The target is the bacterial addiction module antidote protein of the HigA family.

Target sequence: MRMRRKPTTPGEILSEEFLKPMKMTQGQLARHLGCDVKVINRIVNGRSSVTAEMAIKLAAAFGTTPEFWLNAQQAVNLYKASLKVKKRPRPLSKAG

Starting minibinder: GLLKLLDSKEGIIMFIRLFMRVVFNNGEPSNDPKMLKKIKKYGKTFEKYYKLIGKKKGKLSDKEHKKIKKDLKEILKDEDFAAWIRKNIMSN

A model of the two together, with the target as the first chain:
Amino acid sequence: MRMRRKPTTPGEILSEEFLKPMKMTQGQLARHLGCDVKVINRIVNGRSSVTAEMAIKLAAAFGTTPEFWLNAQQAVNLYKASLKVKKRPRPLSKAG
Amino acid sequence: GLLKLLDSKEGIIMFIRLFMRVVFNNGEPSNDPKMLKKIKKYGKTFEKYYKLIGKKKGKLSDKEHKKIKKDLKEILKDEDFAAWIRKNIMSN
């Protein structure tokens, strides 16, 4: 079993690298993105995943790519799944 | 584009921090072995300046800004790497 350290979540990145340095509240971001502040709050707290739609909105707002946010979310998803997958399937052999 | 991001201390700091988050925290940053070698090679410069930014608590001097900008501009002359940055990190 390959042990990975817990990745930084998209919500942690949003809070630590964007909101805090810009002194921007979650409510201000929500208004800018046209969504409910509860959506932003759940992402920041790691209770909701960043969707493709939200990744596009965050990318536009902050000058990143959507892939930046989606890749960060994928790292979290793979980490959580790795804790659940106890036995990994063997590679399929090619019949020769 | 990306070169204009380097014109401010805030832009450079954000760029370096976001790059390091991809490299350190997101598992495999590329499925292309040639690009992975470039990320590891250029990542040494990003890591050096990431550590400096941390030591300085995000307060870079004009001299430090100029030096970091020069080094990153040289790295970004690698068009394959710059394209990877524009796809995966910063769209500017």
């Amino acid at each position: 079993m390959r042990m990975r350290r817990k990745p930084t979540t998209p919500g942690e990145i949003l809070s630590e690298e964007f909101l805090k340095p810009m002194k921007m509240t979650q409510g201000q971001l929500a208004r800018h993105l046209g969504c409910d502040v509860k959506v932003i709050n759940r992402i920041v707290n790691g209770r909701s995943s960043v969707t493709a739609e939200m990744a596009i909105k965050l990318a536009a707002a902050f000058g990143t790519t959507p892939e930046f946010w989606l890749n960060a979310q994928q790292a979290v998803n793979l980490y959580k799944a790795s804790l659940k997958v106890k036995k990994r399937p063997r590679p399929l052999s090619k019949a020769g | 584009g990306l070169l204009k991001l380097l014109d401010s201390k805030e832009g450079i700091i954000m760029f370096i921090r976001l790059f390091m988050r991809v490299v350190f925290n997101n598992g495999e940053p590329s499925n292309d072995p040639k690009m992975l070698k470039k990320i590891k090679k250029y990542g040494k410069t990003f890591e050096k300046y990431y550590k400096l930014i941390g030591k300085k608590k995000g307060k870079l001097s004009d001299k430090e800004h100029k030096k970091i900008k020069k080094d990153l501009k040289e790295i970004l002359k690698d068009e394959d790497f710059a394209a990877w940055i524009r796809k995966n990190i910063m769209s500017n």

All structures and binding changes described here are computed predictions, not laboratory observations.

## Trial 1: R21N/N88H/I89L

The starting design is our parent, the design to beat. Its R21 hydrogen-bonds to target T8, rests against I13 and forms a salt bridge with E17, while its N88 and I89 backbones bond to target T65. Is R21N/N88H/I89L bad news for binding?

Result: Yes, predicted binding suffers badly, and no reliable complex emerges. Asparagine lacks arginine's reach and charge, a plausible cause, though the other changes may contribute.

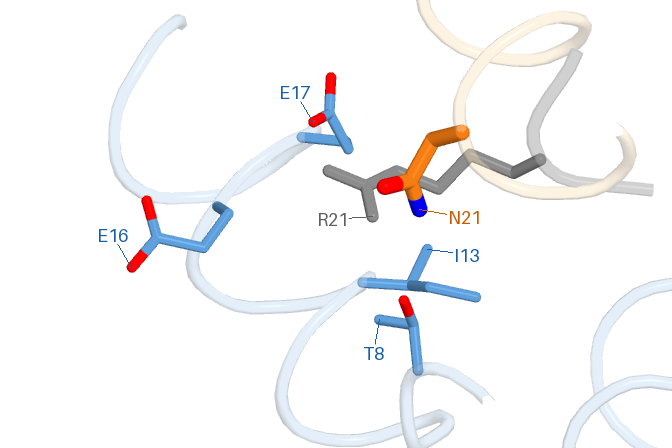
Binder R21N, with the old side chain gray, the new one orange, and target T8, I13, E16 and E17 blue. Only one of the repeated predictions is pictured each time, with dashes for its possible hydrogen bonds; some don't hold up in repeat predictions, and the text doesn't count them.

## Trial 2: M14S/R21E

Binder M14 lies against target F18, and binder R21 pairs with target E17. Is binding diminished in the M14S/R21E variant?

Result: Yes, it is predicted to be greatly diminished, with the binder's placement uncertain. Glutamate probably repels target E17, and serine offers little to an aromatic ring.

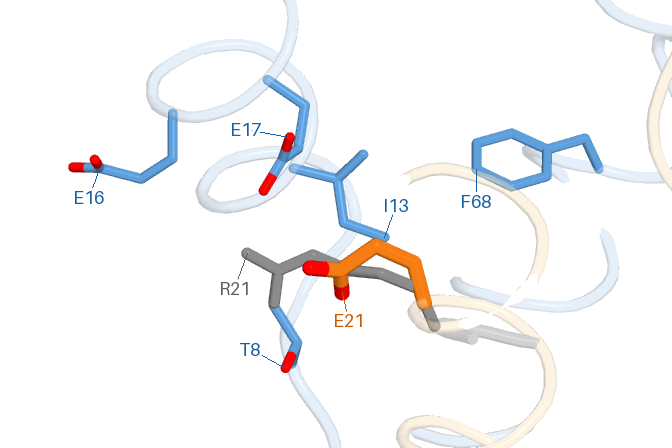
Binder R21E with target T8, I13, E16, E17 and F68.

## Trial 3: L18R/R21H

Binder L18 nestles among target E17, F18 and F68, one helical turn from the salt-bridging binder R21. Should we expect L18R/R21H to boost binding?

Result: No, expect a steep decline. No dependable structure results, but the changes likely push a charge into a greasy patch while giving up the salt bridge.

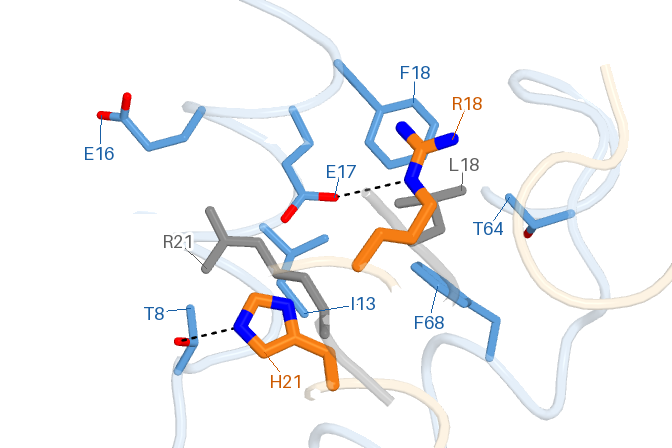
Binder L18R/R21H with target T8, I13, E17, F18 and F68.

## Trial 4: R17K/N88R

Binder R17 leans on target E17, and the backbone of binder N88 bonds to target T65. Would R17K/N88R be preferred over the parent for engaging the target?

Result: No, the parent is predicted to bind far better, and the variant finds no convincing position. Lysine keeps the charge and a backbone bond needs no particular side chain, so the old contacts do not explain this.

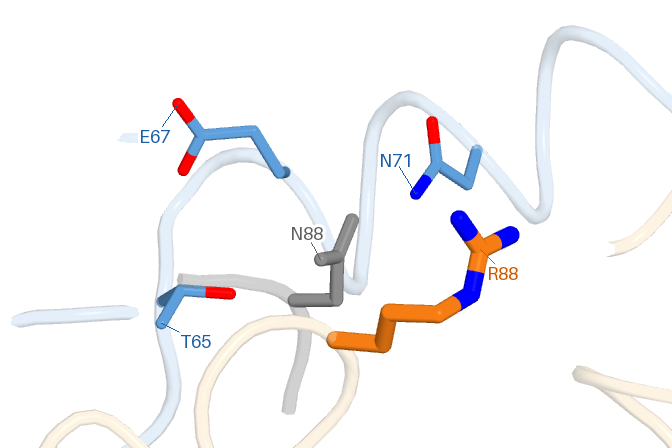
Binder N88R with target T65, E67 and N71.

## Trial 5: R21G/I89K/S91N

Binder R21 reaches target T8, I13 and E17. Near the C-terminus, binder I89 bonds to target T65, and binder S91 to target G63 and T64. What happens to binding if we go with R21G/I89K/S91N?

Result: Predicted binding gets much weaker, and the complex is poorly defined. Glycine removes the side chain and tends to loosen helices, though the C-terminal changes may also hurt.

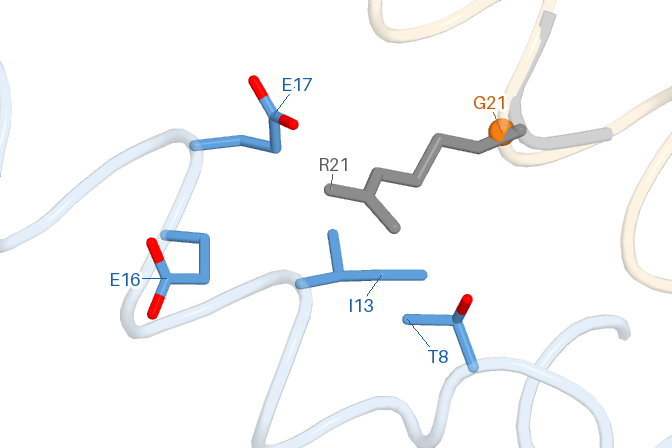
Binder R21G, overlaid on the parent's pose, with target T8, I13, E16 and E17.

## Trial 6: R17Y/N25S/N88V

Binder R17 meets target E17, binder N25 grazes target R5, P7, T8 and A75, and binder N88 bonds to target T65. Does R17Y/N25S/N88V improve the fit at the interface?

Result: No, modelled binding worsens sharply, leaving no trustworthy contacts to inspect. Losing a positive charge beside target E17 is one possible reason.

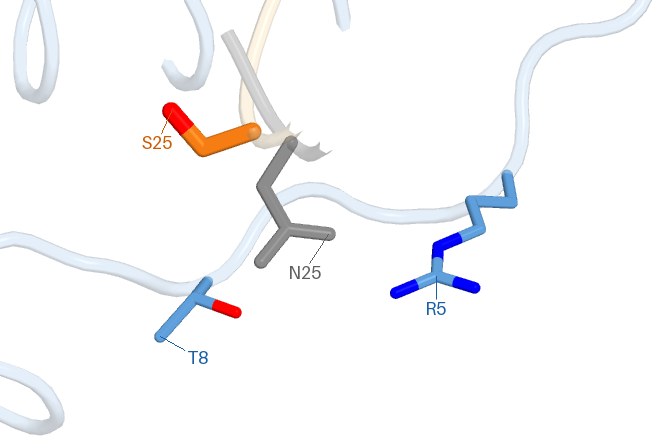
Binder N25S, overlaid on the parent's pose, with target R5 and T8.

## Trial 7: F24L/N25D/R86I

Binder F24 and N25 brush the target around R5, and binder R86 skims target T65. Does F24L/N25D/R86I spell trouble for binding?

Result: Yes, predicted binding suffers. Binder L24 loses steady contact, while D25 and I86 stay peripheral. Binder N88 and I89 gain contact with target F68, but binder R21 lets go of target T8 and I13, and binder M90 leaves target T64. Those losses may outweigh the gains.

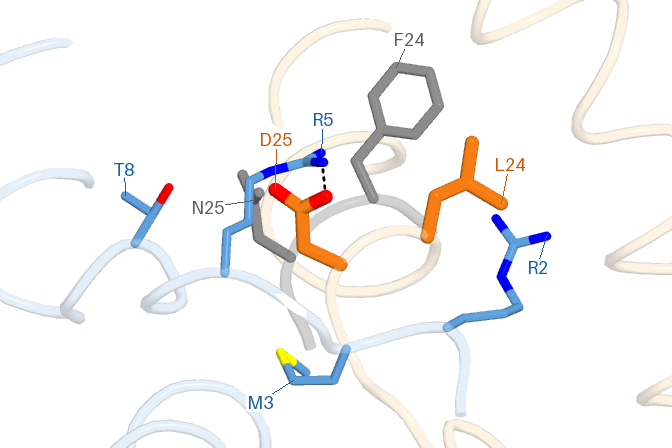
Binder F24L/N25D with target R2, M3, R5 and T8.

## Trial 8: M14R/M90I

Binder M14 sits against target F18, and binder M90 against target T64. Is binding diminished in the M14R/M90I variant?

Result: No, it is predicted to be enhanced, and this becomes the parent. Binder R14 still meets target F18, while binder I90 only grazes target G63, T64 and T65. Arginine can lie along an aromatic ring and may suit the acidic target residues nearby, but neither change is tested alone.

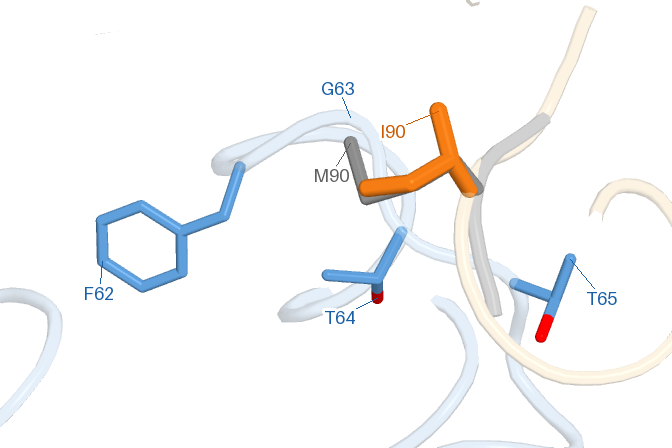
Binder M90I with target F62, G63, T64 and T65.

## Trial 9: G27P/S61T

Binder G27 and S61 lie in loops and have no lasting contact with the target. Should we expect G27P/S61T to boost binding?

Result: Yes, a boost is predicted, and both changes join the parent. Neither new residue engages the target, but binder F24 gains a backbone hydrogen bond to target R5, and binder N25 settles against target A75. Binder R21 loses its snug fit with target E17 while keeping the salt bridge. Proline may stiffen the loop after helix 2, although threonine could also contribute.

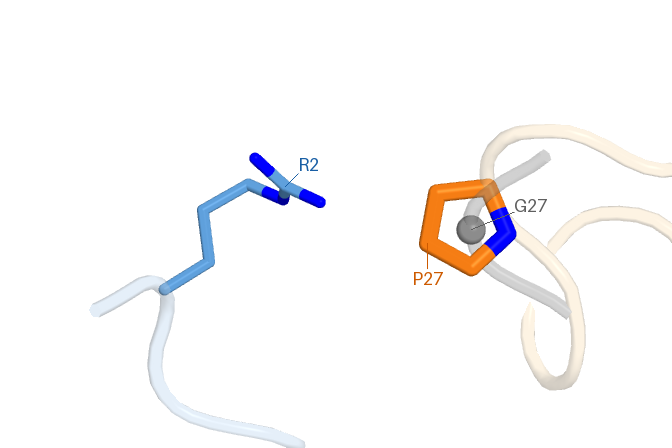
Binder G27P with target R2.

## Trial 10: R17W/R21Y/I89V

Binder R17 and R21 now both form salt bridges with target E17, and binder I89 bonds to target T65 and touches F68. Would R17W/R21Y/I89V be preferred over the parent?

Result: No, the parent is predicted to bind far better, and the variant cannot be placed reliably. Bulky neutral rings probably cannot replace the charge pairing.

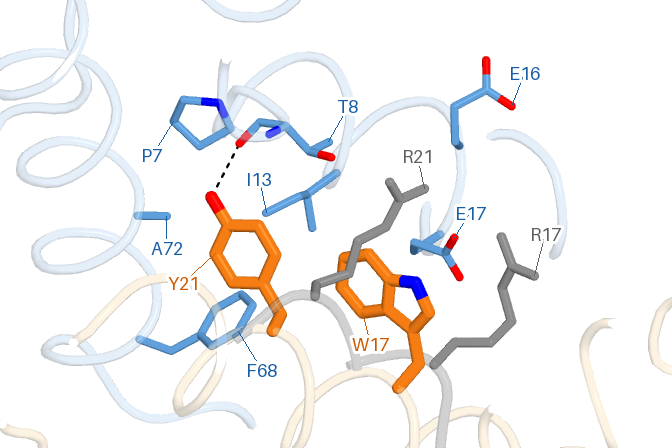
Binder R17W/R21Y with target T8, I13, E16, E17 and F68.

## Trial 11: L18F/R21L

Binder L18 fits against target E17, F18 and F68, while binder R21 spans target T8, I13 and E17. What happens if we go with L18F/R21L?

Result: Computed binding gets much weaker. The new phenylalanine meets target F18 and F68, and the new leucine meets target I13 and E17, but arginine's hydrogen bond and salt bridge vanish. Binder R17, I89 and S91 lose contacts too. Hydrophobic contact seems a poor substitute for polar anchoring.

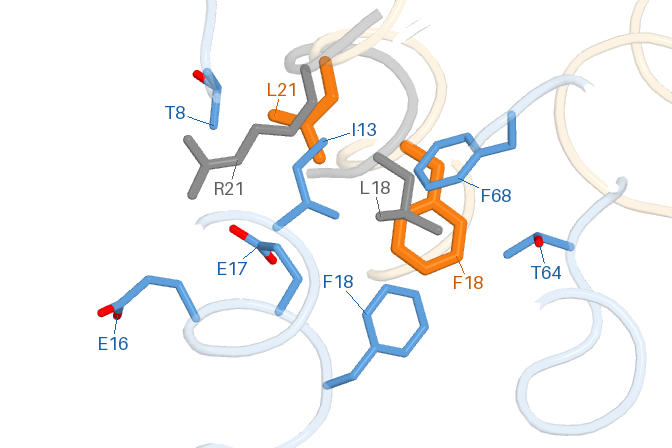
Binder L18F/R21L with target T8, I13, E17, F18 and F68.

## Trial 12: F24V/N25I

Binder F24 lies along target R5 and bonds to it. Binder N25 touches target P7 and A75 and hydrogen-bonds to the T8 backbone. Does F24V/N25I improve complementarity?

Result: No, predicted binding worsens greatly. Binder V24 falls out of contact, and binder I25 rests on target P7, T8 and A72 without the hydrogen bond. The target's loop likely needs polar partners as well as a close fit.

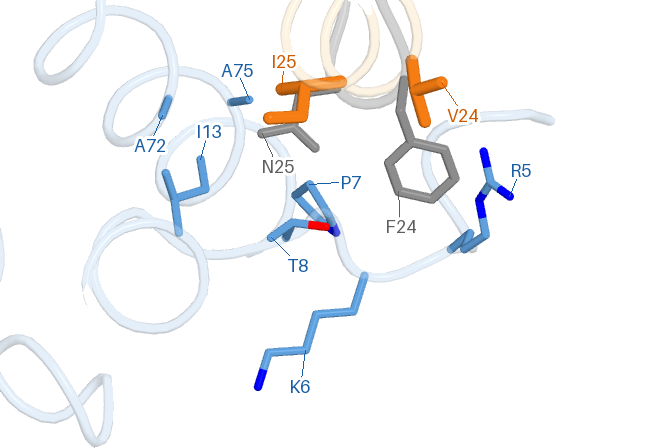
Binder F24V/N25I with target R5, P7, T8, A72 and A75.

## Trial 13: R17S/L18W

Binder R17 pairs with target E17, and binder L18 tucks against target F18 and F68. Is R17S/L18W bad news for binding?

Result: Yes, predicted binding suffers heavily, with no credible bound arrangement. Serine cannot form the salt bridge, and tryptophan may be too large for leucine's space.

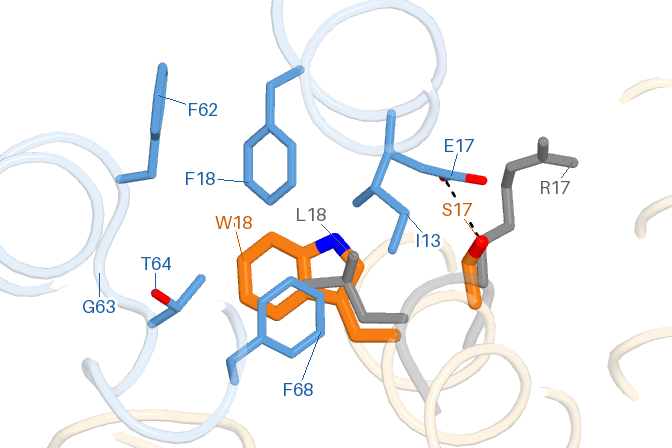
Binder R17S/L18W with target I13, E17, F18, T64 and F68.

## Trial 14: R14K/K87H/I89T

Binder R14 contacts target F18. The binder's K87 and I89 backbones bond to target T65, and I89 also touches target F68. Does R14K/K87H/I89T diminish binding?

Result: Yes, modelled binding is severely diminished, and the docking is unclear. The smaller, more polar threonine may cover target F68 poorly, but the three effects cannot be separated.

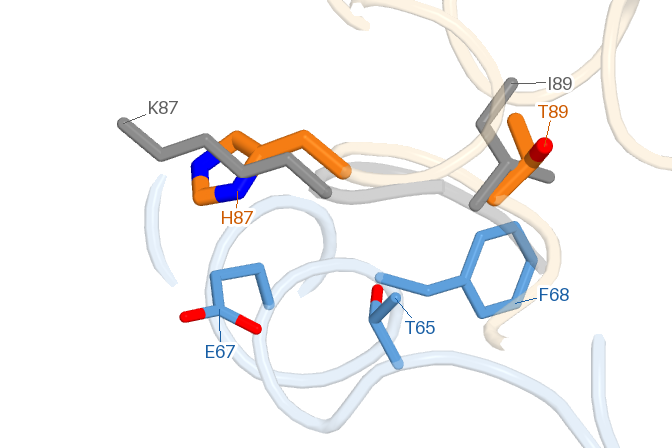
Binder K87H/I89T with target T65, E67 and F68.

## Trial 15: F24Q/I90S/S91T

Binder F24 holds target R5, binder I90 skims target G63 to T65, and binder S91 bonds to the target's G63 and T64 backbone. Should we expect a boost from F24Q/I90S/S91T?

Result: No, expect a decline. Binder Q24 keeps the backbone bond to target R5 but loses the close fit. Binder S90 gains a bond to target G63, yet binder T91 loses serine's bonds, and binder N25 and I89 shed contacts. Both edges of the interface appear to loosen.

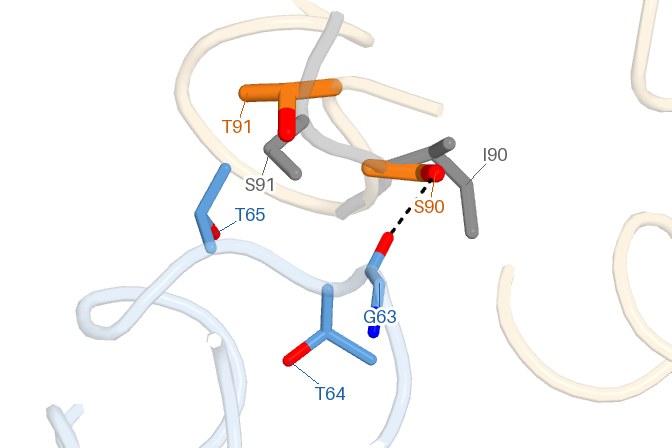
Binder I90S/S91T with target G63, T64 and T65.

## Trial 16: R21V/S91T

Binder R21 engages target T8, I13 and E17, and binder S91 bonds to target G63 and T64. Would R21V/S91T be preferred over the parent?

Result: No, the parent is predicted to bind better. Binder V21 reaches only target I13. Binder T91 rests on target G63 and T64, keeping the backbone pairing with G63 but not serine's side-chain bonds. Lost polar contacts at either position could explain the decline.

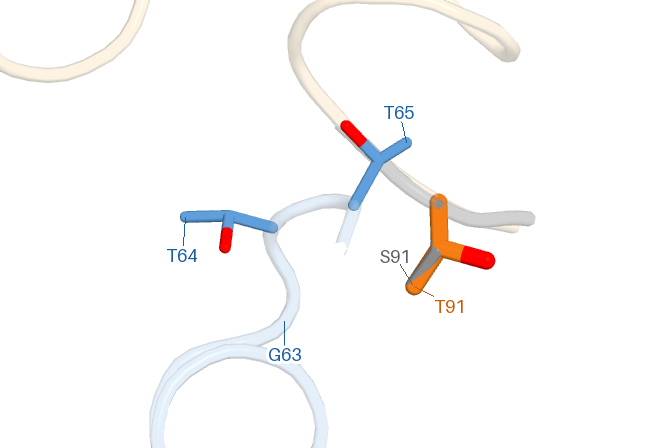
Binder S91T with target G63, T64 and T65.

## Trial 17: R14M/R21Y/N25D

Binder R14 touches target F18, binder R21 pairs with target E17, and binder N25 meets target P7, T8 and A75. What happens to binding with R14M/R21Y/N25D?

Result: It is predicted to get much weaker. Binder M14 still meets target F18, binder Y21 hydrogen-bonds to target E17, and binder D25 bonds to target T8 but leaves A75. Much contact survives, so charge may be the issue: a salt bridge goes, and every change makes helix 2 less positive near an acidic patch.

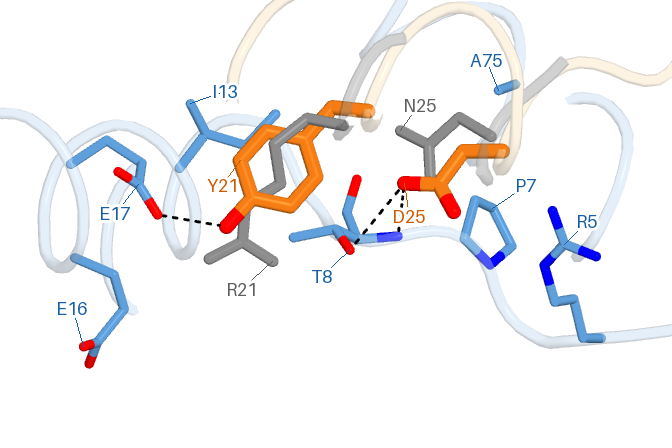
Binder R21Y/N25D with target P7, T8, I13, E17 and A75.

## Trial 18: I89K/I90Y

Binder I89 bonds to target T65 and leans on F68, while binder I90 only brushes target G63 to T65. Does I89K/I90Y improve the fit?

Result: No, computed binding worsens drastically, and no well-defined complex forms. Lysine likely suits target F68 poorly, and tyrosine may crowd the neighboring loop.

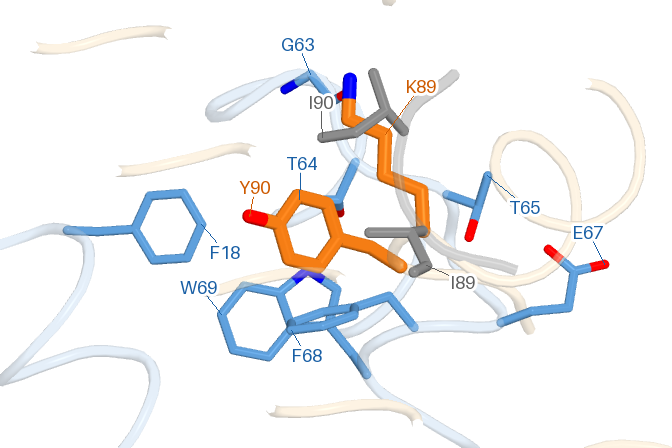
Binder I89K/I90Y, overlaid on the parent's pose, with target G63, T64, T65 and F68.

## Trial 19: K34E/Y50D/D71E

Binder K34 and Y50 in helix 3, and D71 in helix 4, make no sustained contact with the target. Is K34E/Y50D/D71E bad news for binding?

Result: No, good news: predicted binding rises, and the changes are kept. The new residues stay off the interface, while binder R21 regains its close fit with target E17. An indirect effect on the fold is possible, but the contacts do not establish a cause.

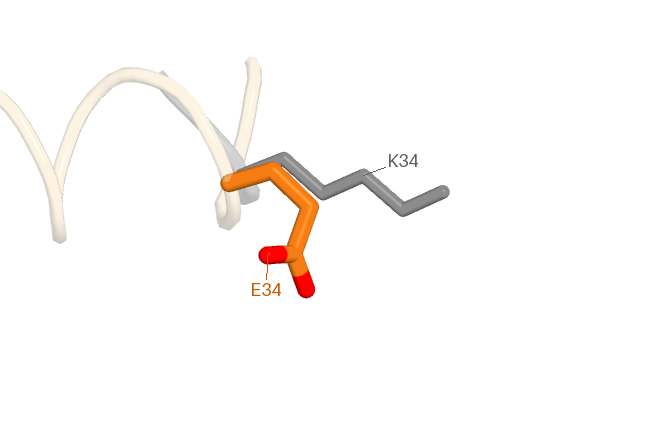
Binder K34E, with no target residue near enough to draw.

## What this target wants

The best design overall carries M14R/G27P/K34E/Y50D/S61T/D71E/M90I. It is predicted to bind far better than the starting design, with a confidently modelled interface.

Final sequence: GLLKLLDSKEGIIRFIRLFMRVVFNNPEPSNDPEMLKKIKKYGKTFEKYDKLIGKKKGKLTDKEHKKIKKELKEILKDEDFAAWIRKNIISN

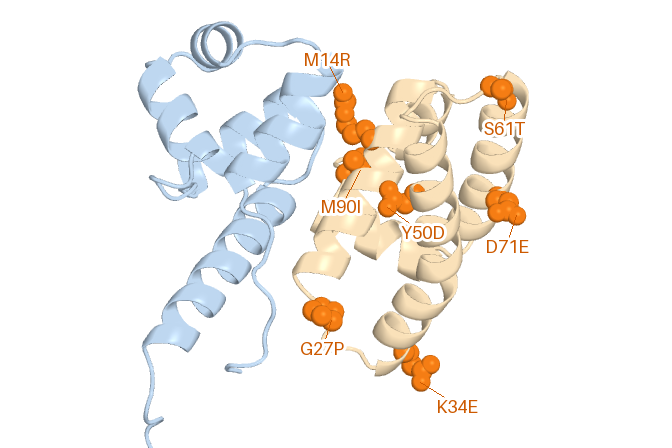
The final complex, with the target pale blue, the binder pale orange and side chains that differ from the start as orange spheres.

The predictions favor a binder whose helix 2 brings positive charge to target E17 and moderately sized hydrophobic side chains to target F18 and F68. Binder R21 looks central, combining a salt bridge, a hydrogen bond to target T8 and contact with target I13, and every variant replacing it fares worse. Binder R17 reinforces the charge pairing, while binder R14, L18 and the unvaried V22 cover the aromatic patch. The target's loop from R5 to T8 appears to prefer an aromatic ring at binder position 24 and a neutral amide at 25.

At the C-terminus, the predictions favor backbone bonds from binder K87, N88 and I89 to target T65, isoleucine at 89 against target F68, and a small serine at 91 bonding to target G63.

They disfavor neutral or acidic residues at binder position 21, charge or extra bulk at 18, and polar residues at 89, and even conservative interface changes appear in failing variants. Because changes always come in groups, these preferences are inferences. The predicted gains all leave the central residues in place and alter the rim or positions away from the target.